Interviewer: The target is a carbohydrate kinase PfkB domain-containing protein from Gammaproteobacteria.

Target sequence: MRSKKARLFKLPANLGVMASILGVGNATLDVINSVDHYPVEDSERRAISQHICRGGNAANTLVVLSQLGHDCHWAGVLANEPDARRICADFDQYQIDWSPAYQVSTGKVPISYILSNRCNGSCAIVHVRDLPEYPAAHFFELELNGYDWLHASAAWRVFILILIVKQYRLRRDSYIR

Starting antibody Fv, numbered sequentially along each chain: VH: QVQLVQSGAEVKKPGSSVKVSCKASGGNSRIGVISWVRQAPGQGLEWMGWISARYGITNYAQKFQGRVIITADESSNTAYMELNSLKSEDTAVYYCAKSNSSPYRIKGGYIMGELRIWGQGTMVTVSS VL: DIVLTQTPLSLPVSLGDQASISCRSSQSLLDSNNNNYLHWYLQKPGQSPKLLIYKALNQASGVPDRFSGSGSGTDFTLKISRVEAEDLGVYFCSQTTASSPPTFGAGTKLELK

Modelled complex:
């Protein structure tokens, strides 16, 4: 299932106003090996180059918002494993606070192992993930009234709306879908 | 990288006040969220309070409530800490320190971010 | 307020030694999101503190791999696998949980024998 582009719950009329933003969605790690040809089965091929970056639509949006001077926090799920620390380091680089994230002791953060074929522009992807959903009880512990905007990927939007209706009067109920 | 530069050392008499400045500079520097921490000679570190310059929100340690005033001027990228009614036990090095973003709000309080960038410190000596 | 107890208060070493510093908290620093809000700082002589480890396990930018943090809840450890001259100074643990104002341990002085 392809992740849909995240949308803000509130669209400000004045883009110059700094805001406190909570982003909800997955963060991924992409390991991209550039090759001139795909390896045949049972063989070894040296990559021309390797690029490692953090992905995820909600996370990418938070980076842009942080660079515009907004106060950004991220609520997703992380596992206690080395690739999660790479995701956290990327958030720290962009001054995005990941304290709202839920930590699990076992599992695997989303990671894509990509072979990028330079000759024809195609790619082959092996994707791995092993994460639970963000527990609803722990999401209720977040002080949503302290944020000006909630930014969620399409996969998370219905979950977020149900929680907000049940637990909090929205100070941001003027937010346009 | 962002740097925090503090005002110079001060010598004060008991009963007076001191105001220490902390200016953020370098890179994409914004004053942001600033904590003040002090260290008496030969002693450990003691948190005094924080300010979010953007939102004007302050939080003070109860020990200093009523004596400390923390302010910020976002246009000049400068935070200030004023300590009133000085006593000899207020002799210390005063540090400003910056965290990434606003303290994370939860029910009943805030979780502060770790202090990533520290100023050089300002020695304040209170003596008769 | 949460009290952080560091041991030892003084740790004499030779260059190249392993070093281990303990921080014990009077209350759990683990929140409901399973974050441990325990941080480690180094203050070199004549300098301001510098962040080494945050949220118990994570190295700050530019910190050498010889520094590592471990522990959860109330018991935390900072390890230095091979002490170098630039590592000498006073190490502080610090907590930033919502149940207490930020507090610091008393410090551990890492010094040459």
């Amino acid at each position: 299932m392809r992740s849909k582009k995240a949308r803000l719950f509130k669209l400000p009329a004045n883009l110059g106003v700094m805001a406190s933003i909570l982003g909800v969605g997955n963060a991924t790690l992409d390991v991209i090996n550039s090759v001139d040809h795909y390896p045949v089965e049972d063989s070894e091929r040296r990559a021309i180059s390797q690029h490692i970056c953090r992905g995820g639509n909600a996370a990418n949006t938070l980076v842009v918002l942080s660079q515009l001077g907004h106060d950004c926090h991220w609520a997703g799920v992380l596992a206690n494993e080395p690739d999660a620390r790479r995701i956290c380091a990327d958030f720290d680089q962009y001054q995005i606070d990941w304290s709202p994230a839920y930590q699990v002791s076992t599992g695997k953060v989303p990671i894509s192992y990509i072979l990028s074929n330079r000759c024809n522009g195609s790619c082959a992807i092996v994707h791995v993930r092993d994460l639970p959903e963000y527990p609803a009880a722990h999401f209720f512990e977040l002080e949503l009234n302290g944020y000006d905007w909630l930014h969620a990927s399409a996969a998370w939007r219905v979950f977020i709306l149900i929680l907000i209706v049940k637990q909090y009067r929205l100070r941001r109920d003027s937010y346009i879908r | 990288q962002v740097q925090l530069v503090q005002s110079g050392a001060e010598v004060k008499k008991p009963g007076s006040s001191v105001k220490v400045s902390c200016k953020a500079s370098g890179g994409n520097s914004r004053i942001g969220v600033i904590s003040w921490v002090r260290q008496a000679p030969g002693q450990g570190l003691e948190w005094m309070g924080w300010i979010s310059a953007r939102y004007g929100i302050t939080n003070y340690a109860q020990k200093f409530q009523g004596r400390v005033i923390i302010t910020a001027d976002e246009s000049s990228n400068t935070a200030y800490m004023e300590l009133n009614s000085l006593k000899s036990e207020d002799t210390a090095v005063y540090y400003c320190a910056k965290s990434n973003s606003s303290p994370y709000r939860i029910k009943g309080g805030y979780i502060m971010g770790e202090l990533r960038i520290w100023g050089q410190g300002t020695m304040v000596t209170v003596s008769s | 307020d949460i009290v952080l107890t560091q041991t030892p208060l003084s740790l004499p070493v030779s260059l190249g030694d392993q070093a281990s510093i303990s921080c014990r908290s009077s209350q759990s620093l683990l929140d409901s999101n399973n974050n441990n809000y325990l941080h480690w700082y180094l203050q070199k002589p004549g300098q301001s503190p510098k962040l080494l480890i945050y949220k118990a396990l994570n190295q700050a930018s530019g910190v050498p791999d010889r520094f590592s943090g471990s522990g959860s809840g109330t018991d935390f450890t900072l390890k230095i696998s091979r002490v170098e001259a630039e590592d000498l100074g006073v190490y502080f643990c610090s907590q930033t949980t919502a149940s207490s104002p930020p507090t610091f341990g008393a410090g551990t002085k890492l010094e040459l024998k």

Designer: Every structure and binding change here is a computational prediction, not an observation.

Interviewer: What does phenylalanine in place of light Asn58 do?

Designer: The asparagine, in CDR-L2, only grazes target Arg85 and Trp98. The mutant ranks higher and becomes the parent sequence. The ring lies against both residues, plus Cys88 and Gln103, probably covering a partly nonpolar patch that asparagine leaves open.

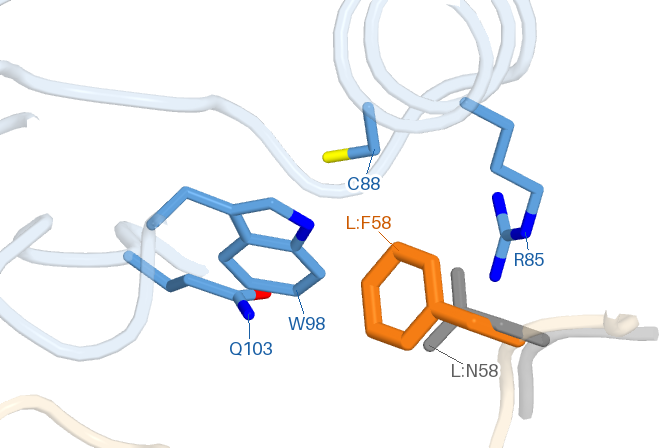
Phenylalanine in place of light Asn58, with the old side chain gray, the new one orange, and target Arg85, Cys88, Trp98 and Gln103 blue. Each close-up shows one of several predicted models, with close polar atoms joined by dashes; a bond that most other predictions lack is treated as absent in the text.

Interviewer: And isoleucine in place of heavy Ser102?

Designer: This CDR-H3 serine hydrogen-bonds to target Asp71 through its side chain and backbone. The mutation is predicted to diminish binding. Isoleucine rests on target His73 and Tyr147 instead, and heavy Arg30 gains a salt bridge to Asp71. A polar side chain may suit this spot better.

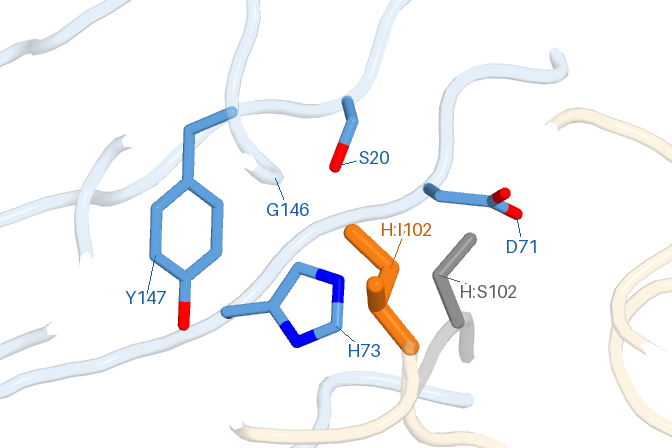
Isoleucine in place of heavy Ser102, near target Asp71, His73 and Tyr147.

Interviewer: What about arginine in place of light Asn34?

Designer: In CDR-L1, Asn34 sits against target Gln103 and hydrogen-bonds to its backbone. Arginine ranks lower. It bonds to target Tyr102 instead, while light Asn33 and Asn35 lose contacts, so its length may disturb the loop's fit.

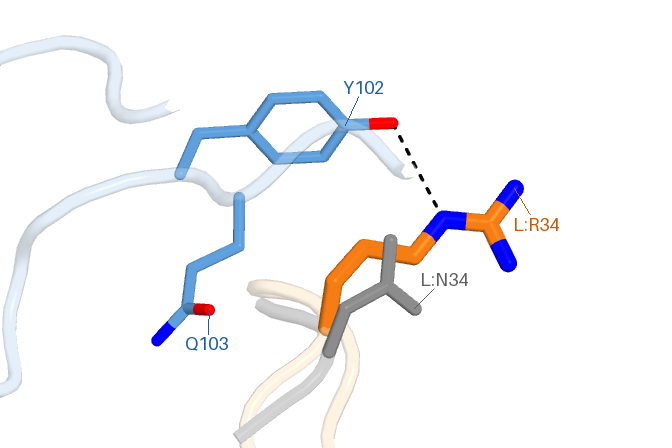
Arginine in place of light Asn34, beside target Tyr102 and Gln103.

Interviewer: How does phenylalanine in place of heavy Lys107 fare?

Designer: This CDR-H3 lysine shares a backbone hydrogen bond with target Glu141. The mutant ranks lower. The ring touches Glu141, but that bond disappears, as does heavy Ser102's backbone bond to target Asp71. A positive charge probably suits these acidic surroundings better.

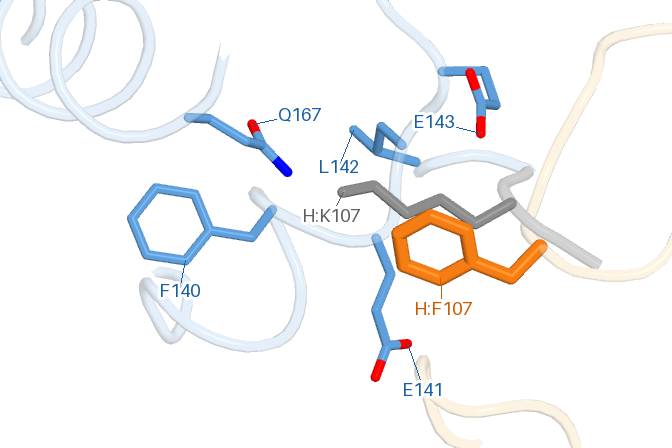
Phenylalanine in place of heavy Lys107, near target Phe140, Glu141 and Glu143.

Interviewer: Suppose we put phenylalanine in place of light Tyr54?

Designer: This framework tyrosine lies against target Asp92 and Trp98 and hydrogen-bonds to Asp92. Predicted binding diminishes sharply, and no reliable pose emerges. Only the hydroxyl is removed, which suggests its bond is an anchor.

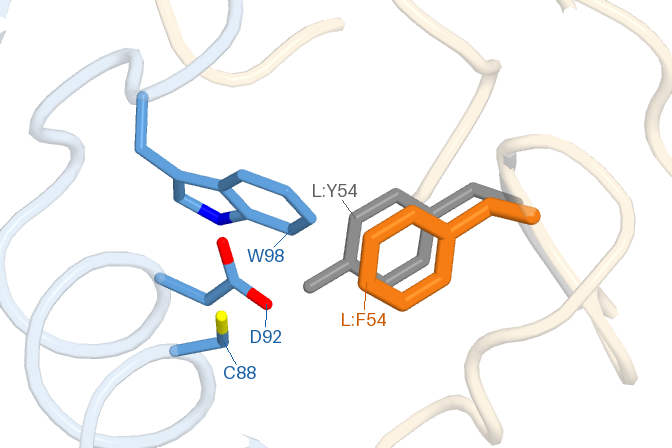
Phenylalanine in place of light Tyr54, with target Cys88, Asp92 and Trp98.

Interviewer: And serine in place of heavy Arg116?

Designer: The arginine, in CDR-H3, forms a salt bridge with the same target Asp92. This mutant ranks far lower, and its placement is uncertain. Serine is short and uncharged, so it presumably leaves the aspartate without an important partner.

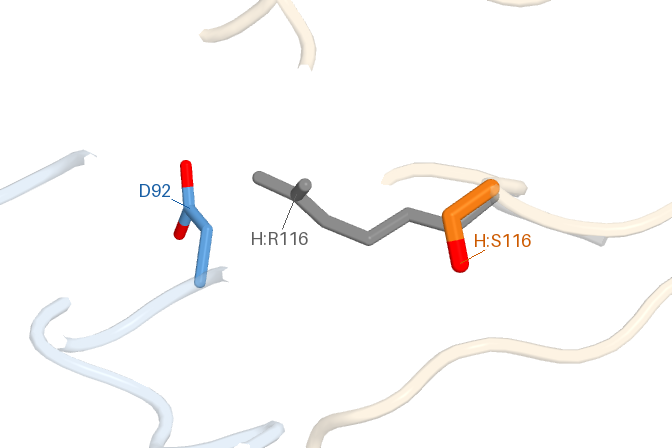
Serine in place of heavy Arg116, laid onto the parent sequence's pose beside target Asp92.

Interviewer: What happens with leucine in place of heavy Pro103?

Designer: This CDR-H3 proline just brushes target His73. The mutation is predicted to boost binding and joins the parent sequence. Leucine makes equally little contact, though heavy Ser102 gains a hydrogen bond to His73 and light Asn33 loses one to target Pro100. Removing proline's backbone constraint may let the loop settle differently.

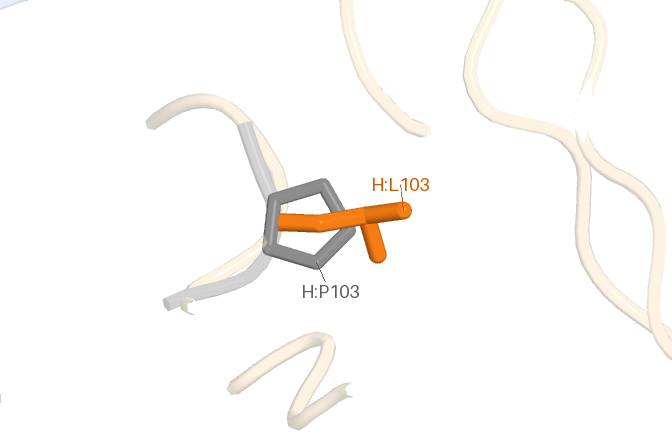
Leucine in place of heavy Pro103, with no target residue close enough to draw.

Interviewer: What about leucine in place of heavy Ile106?

Designer: Also in CDR-H3, Ile106 has only glancing contact with target Glu143. Leucine ranks far lower. It meets target Glu141, and nearby heavy residues gain hydrogen bonds, but light Asn35 and Lys55 lose theirs to target Ser99. Isoleucine's branching close to the backbone may help shape the loop.

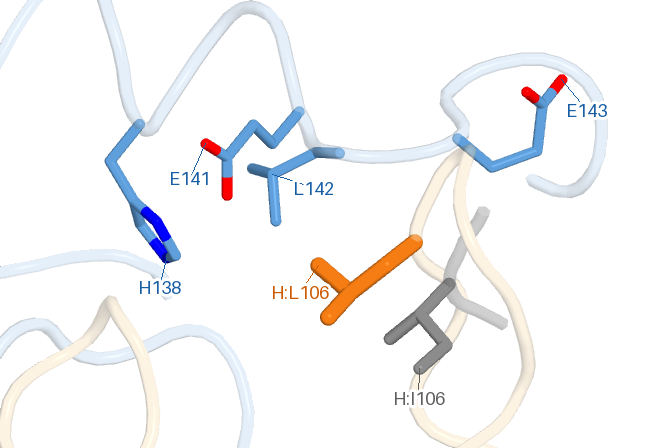
Leucine in place of heavy Ile106, near target Glu141, Leu142 and Glu143.

Interviewer: How about arginine in place of heavy Asn100?

Designer: In the current parent sequence, this CDR-H3 asparagine lightly touches target Asp92 and Gln95. The mutant ranks lower, despite new salt bridges to target Asp92 and Asp97. Light Asn33 and Asn34 lose packing on target Tyr102 and Gln103, so accommodating arginine may cost more than it gains.

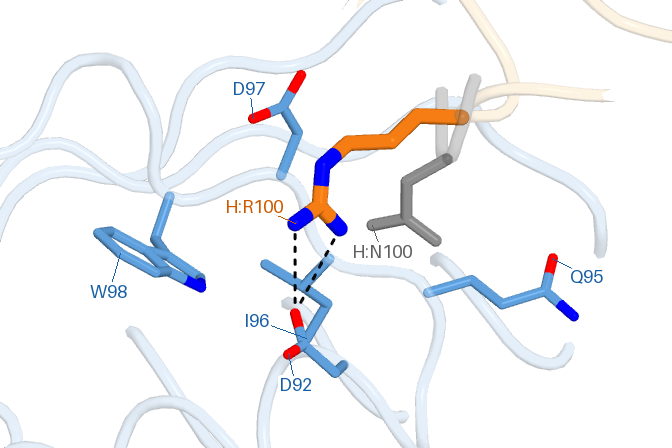
Arginine in place of heavy Asn100, near target Asp92, Gln95 and Asp97.

Interviewer: What of glutamate in place of heavy Ser102, together with methionine in place of light Phe58?

Designer: The serine bonds to target Asp71 and His73, and the phenylalanine covers target Arg85, Cys88, Trp98 and Gln103. The pair is predicted to boost binding, and both enter the parent sequence.

Glutamate lies against Asp71, surprisingly for like charges, and heavy Tyr55 gains a hydrogen bond there. Methionine exchanges Gln103 for Ala89, perhaps fitting the target helix through its flexibility. Other contacts are lost, including heavy Arg54's salt bridge to target Asp148. Neither mutation can be credited alone.

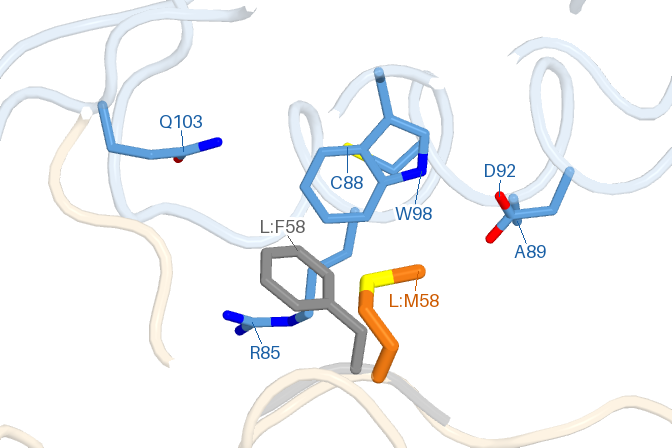
Methionine in place of light Phe58, with target Arg85, Cys88, Ala89 and Trp98.

Interviewer: And isoleucine in place of heavy Arg54?

Designer: This CDR-H2 arginine skims target Met18, Ala19 and the stretch from Gly69 to Asp71. Isoleucine ranks far lower, although it packs against Met18. The contacts explain little, but a positive charge may help near target Asp71 and heavy Glu102.

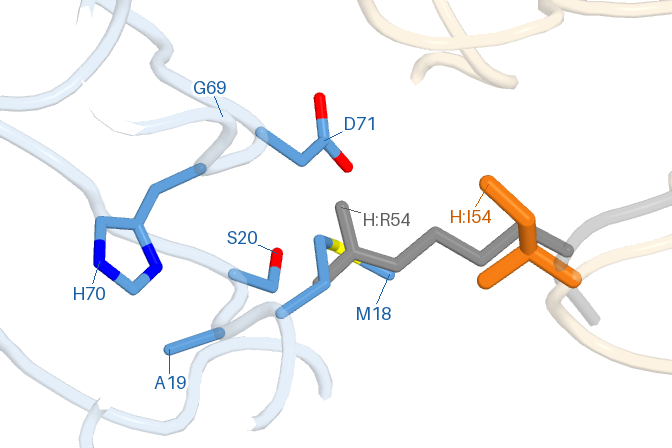
Isoleucine in place of heavy Arg54, near target Met18, Gly69 and Asp71.

Interviewer: What about leucine in place of heavy Ile106, now with isoleucine in place of light Leu57?

Designer: Ile106 grazes target Glu143, while Leu57, in CDR-L2, grazes target Asn80 and Arg85. Together the mutations are predicted to diminish binding greatly. Heavy Leu106 now meets target Leu142, light Ile57 hardly reaches Asn80, and light Asn33 loses contact with target Ala101. Leu106 is the likelier cause, given its earlier result alone.

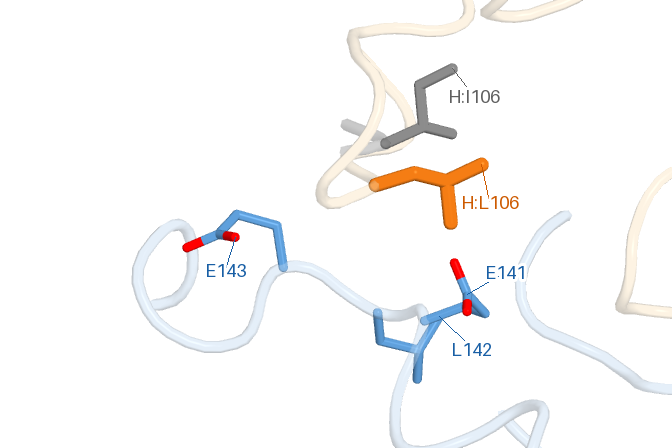
Leucine in place of heavy Ile106, beside target Glu141, Leu142 and Glu143.

Interviewer: What does glutamine in place of light Asn35 do?

Designer: This CDR-L1 asparagine hydrogen-bonds to target Gln103 and the backbone of Ser99. The mutant ranks about level, so the parent sequence stays. Glutamine bonds to the backbone of target Trp98, Ser99 and Ala101 but only packs against Gln103. Either amide seems to serve.

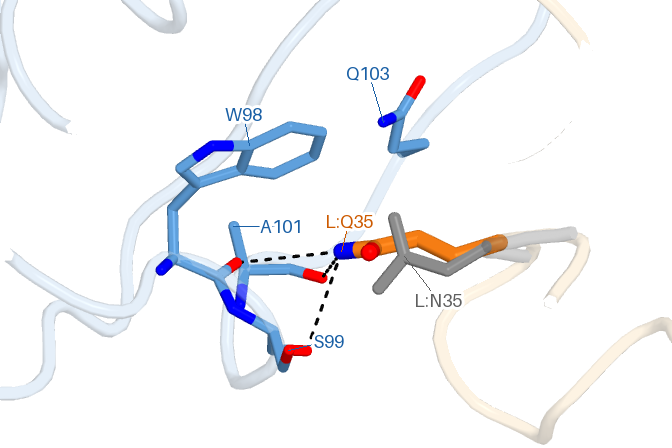
Glutamine in place of light Asn35, with target Trp98, Ser99, Ala101 and Gln103.

Interviewer: And glutamate in place of heavy Asn100?

Designer: By now, Asn100 hydrogen-bonds to target Gln95 and the backbone of Asp92. Glutamate ranks far lower. The pose shifts, leaving it in faint contact with Asp92, which probably repels it. Given arginine's result too, a compact neutral residue seems preferable.

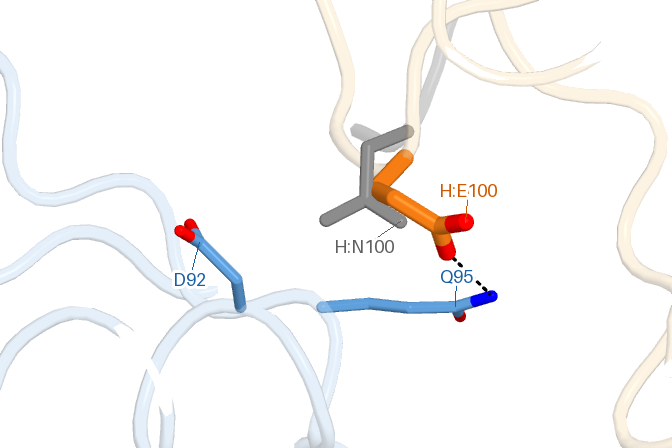
Glutamate in place of heavy Asn100, near target Asp92 and Gln95.

Interviewer: How does lysine in place of heavy Arg105 compare?

Designer: This CDR-H3 arginine rests on target Gly146 and bonds to its backbone. Predicted binding is essentially unchanged, and arginine stays. Lysine keeps the packing and charge without the hydrogen bond, suggesting that bond contributes little.

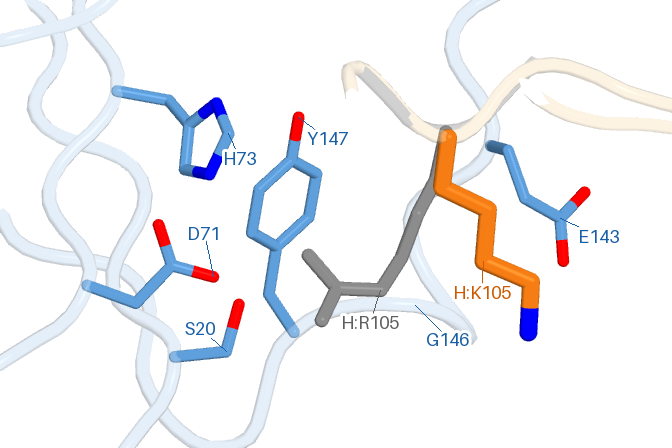
Lysine in place of heavy Arg105, near target Glu143, Gly146 and Tyr147.

Interviewer: What about threonine in place of light Lys55, with leucine in place of light Met58?

Designer: Both are in CDR-L2. Lysine lies along target Trp98 and bonds to Ser99, while methionine covers Arg85, Cys88, Ala89 and Trp98. The mutant ranks far lower, with no trustworthy pose. Threonine may be too short, or leucine's branching awkward, but the effects cannot be separated.

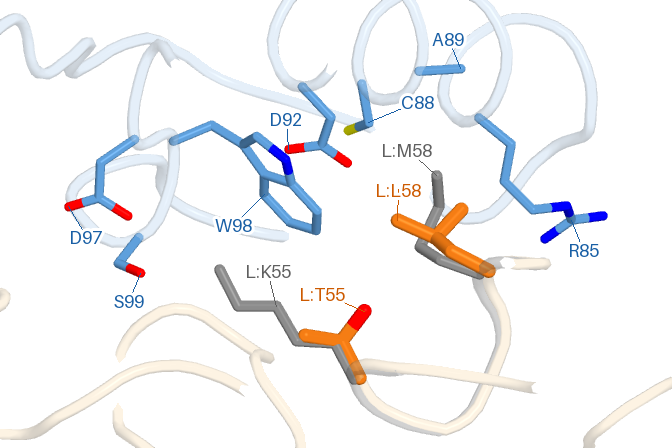
Threonine in place of light Lys55 and leucine in place of light Met58, laid onto the parent sequence's pose near target Arg85, Cys88, Trp98 and Ser99.

Interviewer: And glycine in place of heavy Glu102?

Designer: The glutamate sits against target Asp71. Glycine is predicted to diminish binding greatly. Its backbone bonds to Asp71, but heavy Asn100, heavy Lys107 and light Asn33 all lose contacts. Without a side chain here, the loop may become too flexible.

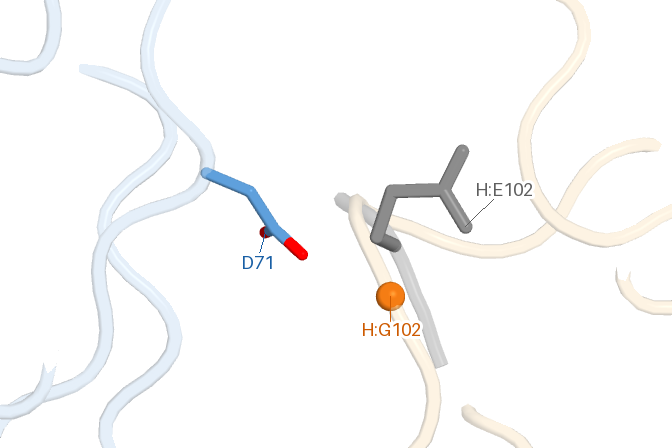
Glycine in place of heavy Glu102, beside target Asp71.

Interviewer: Which design is best overall?

Designer: The one with glutamate in place of heavy Ser102, leucine in place of heavy Pro103 and methionine in place of light Asn58. It ranks far higher than the start, and its interface is predicted with confidence.

Final sequence: VH: QVQLVQSGAEVKKPGSSVKVSCKASGGNSRIGVISWVRQAPGQGLEWMGWISARYGITNYAQKFQGRVIITADESSNTAYMELNSLKSEDTAVYYCAKSNSELYRIKGGYIMGELRIWGQGTMVTVSS VL: DIVLTQTPLSLPVSLGDQASISCRSSQSLLDSNNNNYLHWYLQKPGQSPKLLIYKALMQASGVPDRFSGSGSGTDFTLKISRVEAEDLGVYFCSQTTASSPPTFGAGTKLELK

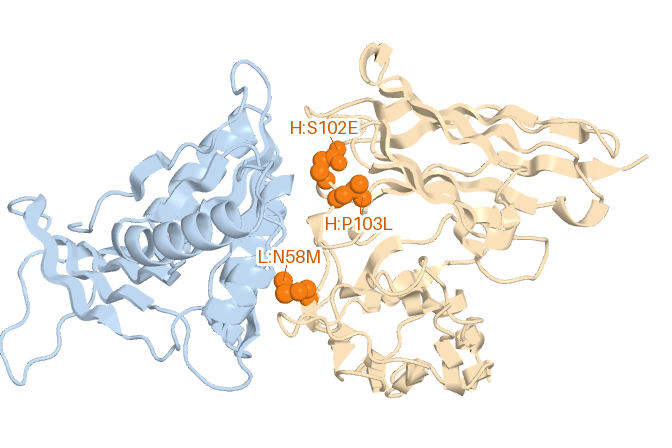
The whole final complex, with the target pale blue, the binder pale orange and side chains that differ from the start as orange spheres.

Interviewer: So what does this target want from a binder?

Designer: The predictions favor giving target Asp92 both a hydroxyl from light Tyr54 and a positive charge from heavy Arg116, with neutral heavy Asn100 nearby. The patch around target Cys88 and Trp98 suits methionine or phenylalanine at light 58, alongside light Lys55. Target Ser99 through Gln103 takes hydrogen bonds from the amides at light 33 to 35.

On the heavy chain, they favor a polar side chain at 102, leucine over proline at 103, isoleucine at 106, and positive residues at 54 and 107, while either arginine or lysine serves at 105. They argue against removing Asp92's partners, either charge at heavy 100, isoleucine or glycine at heavy 102, leucine at heavy 106 and arginine at light 34. A new contact often fails to pay when others are lost elsewhere.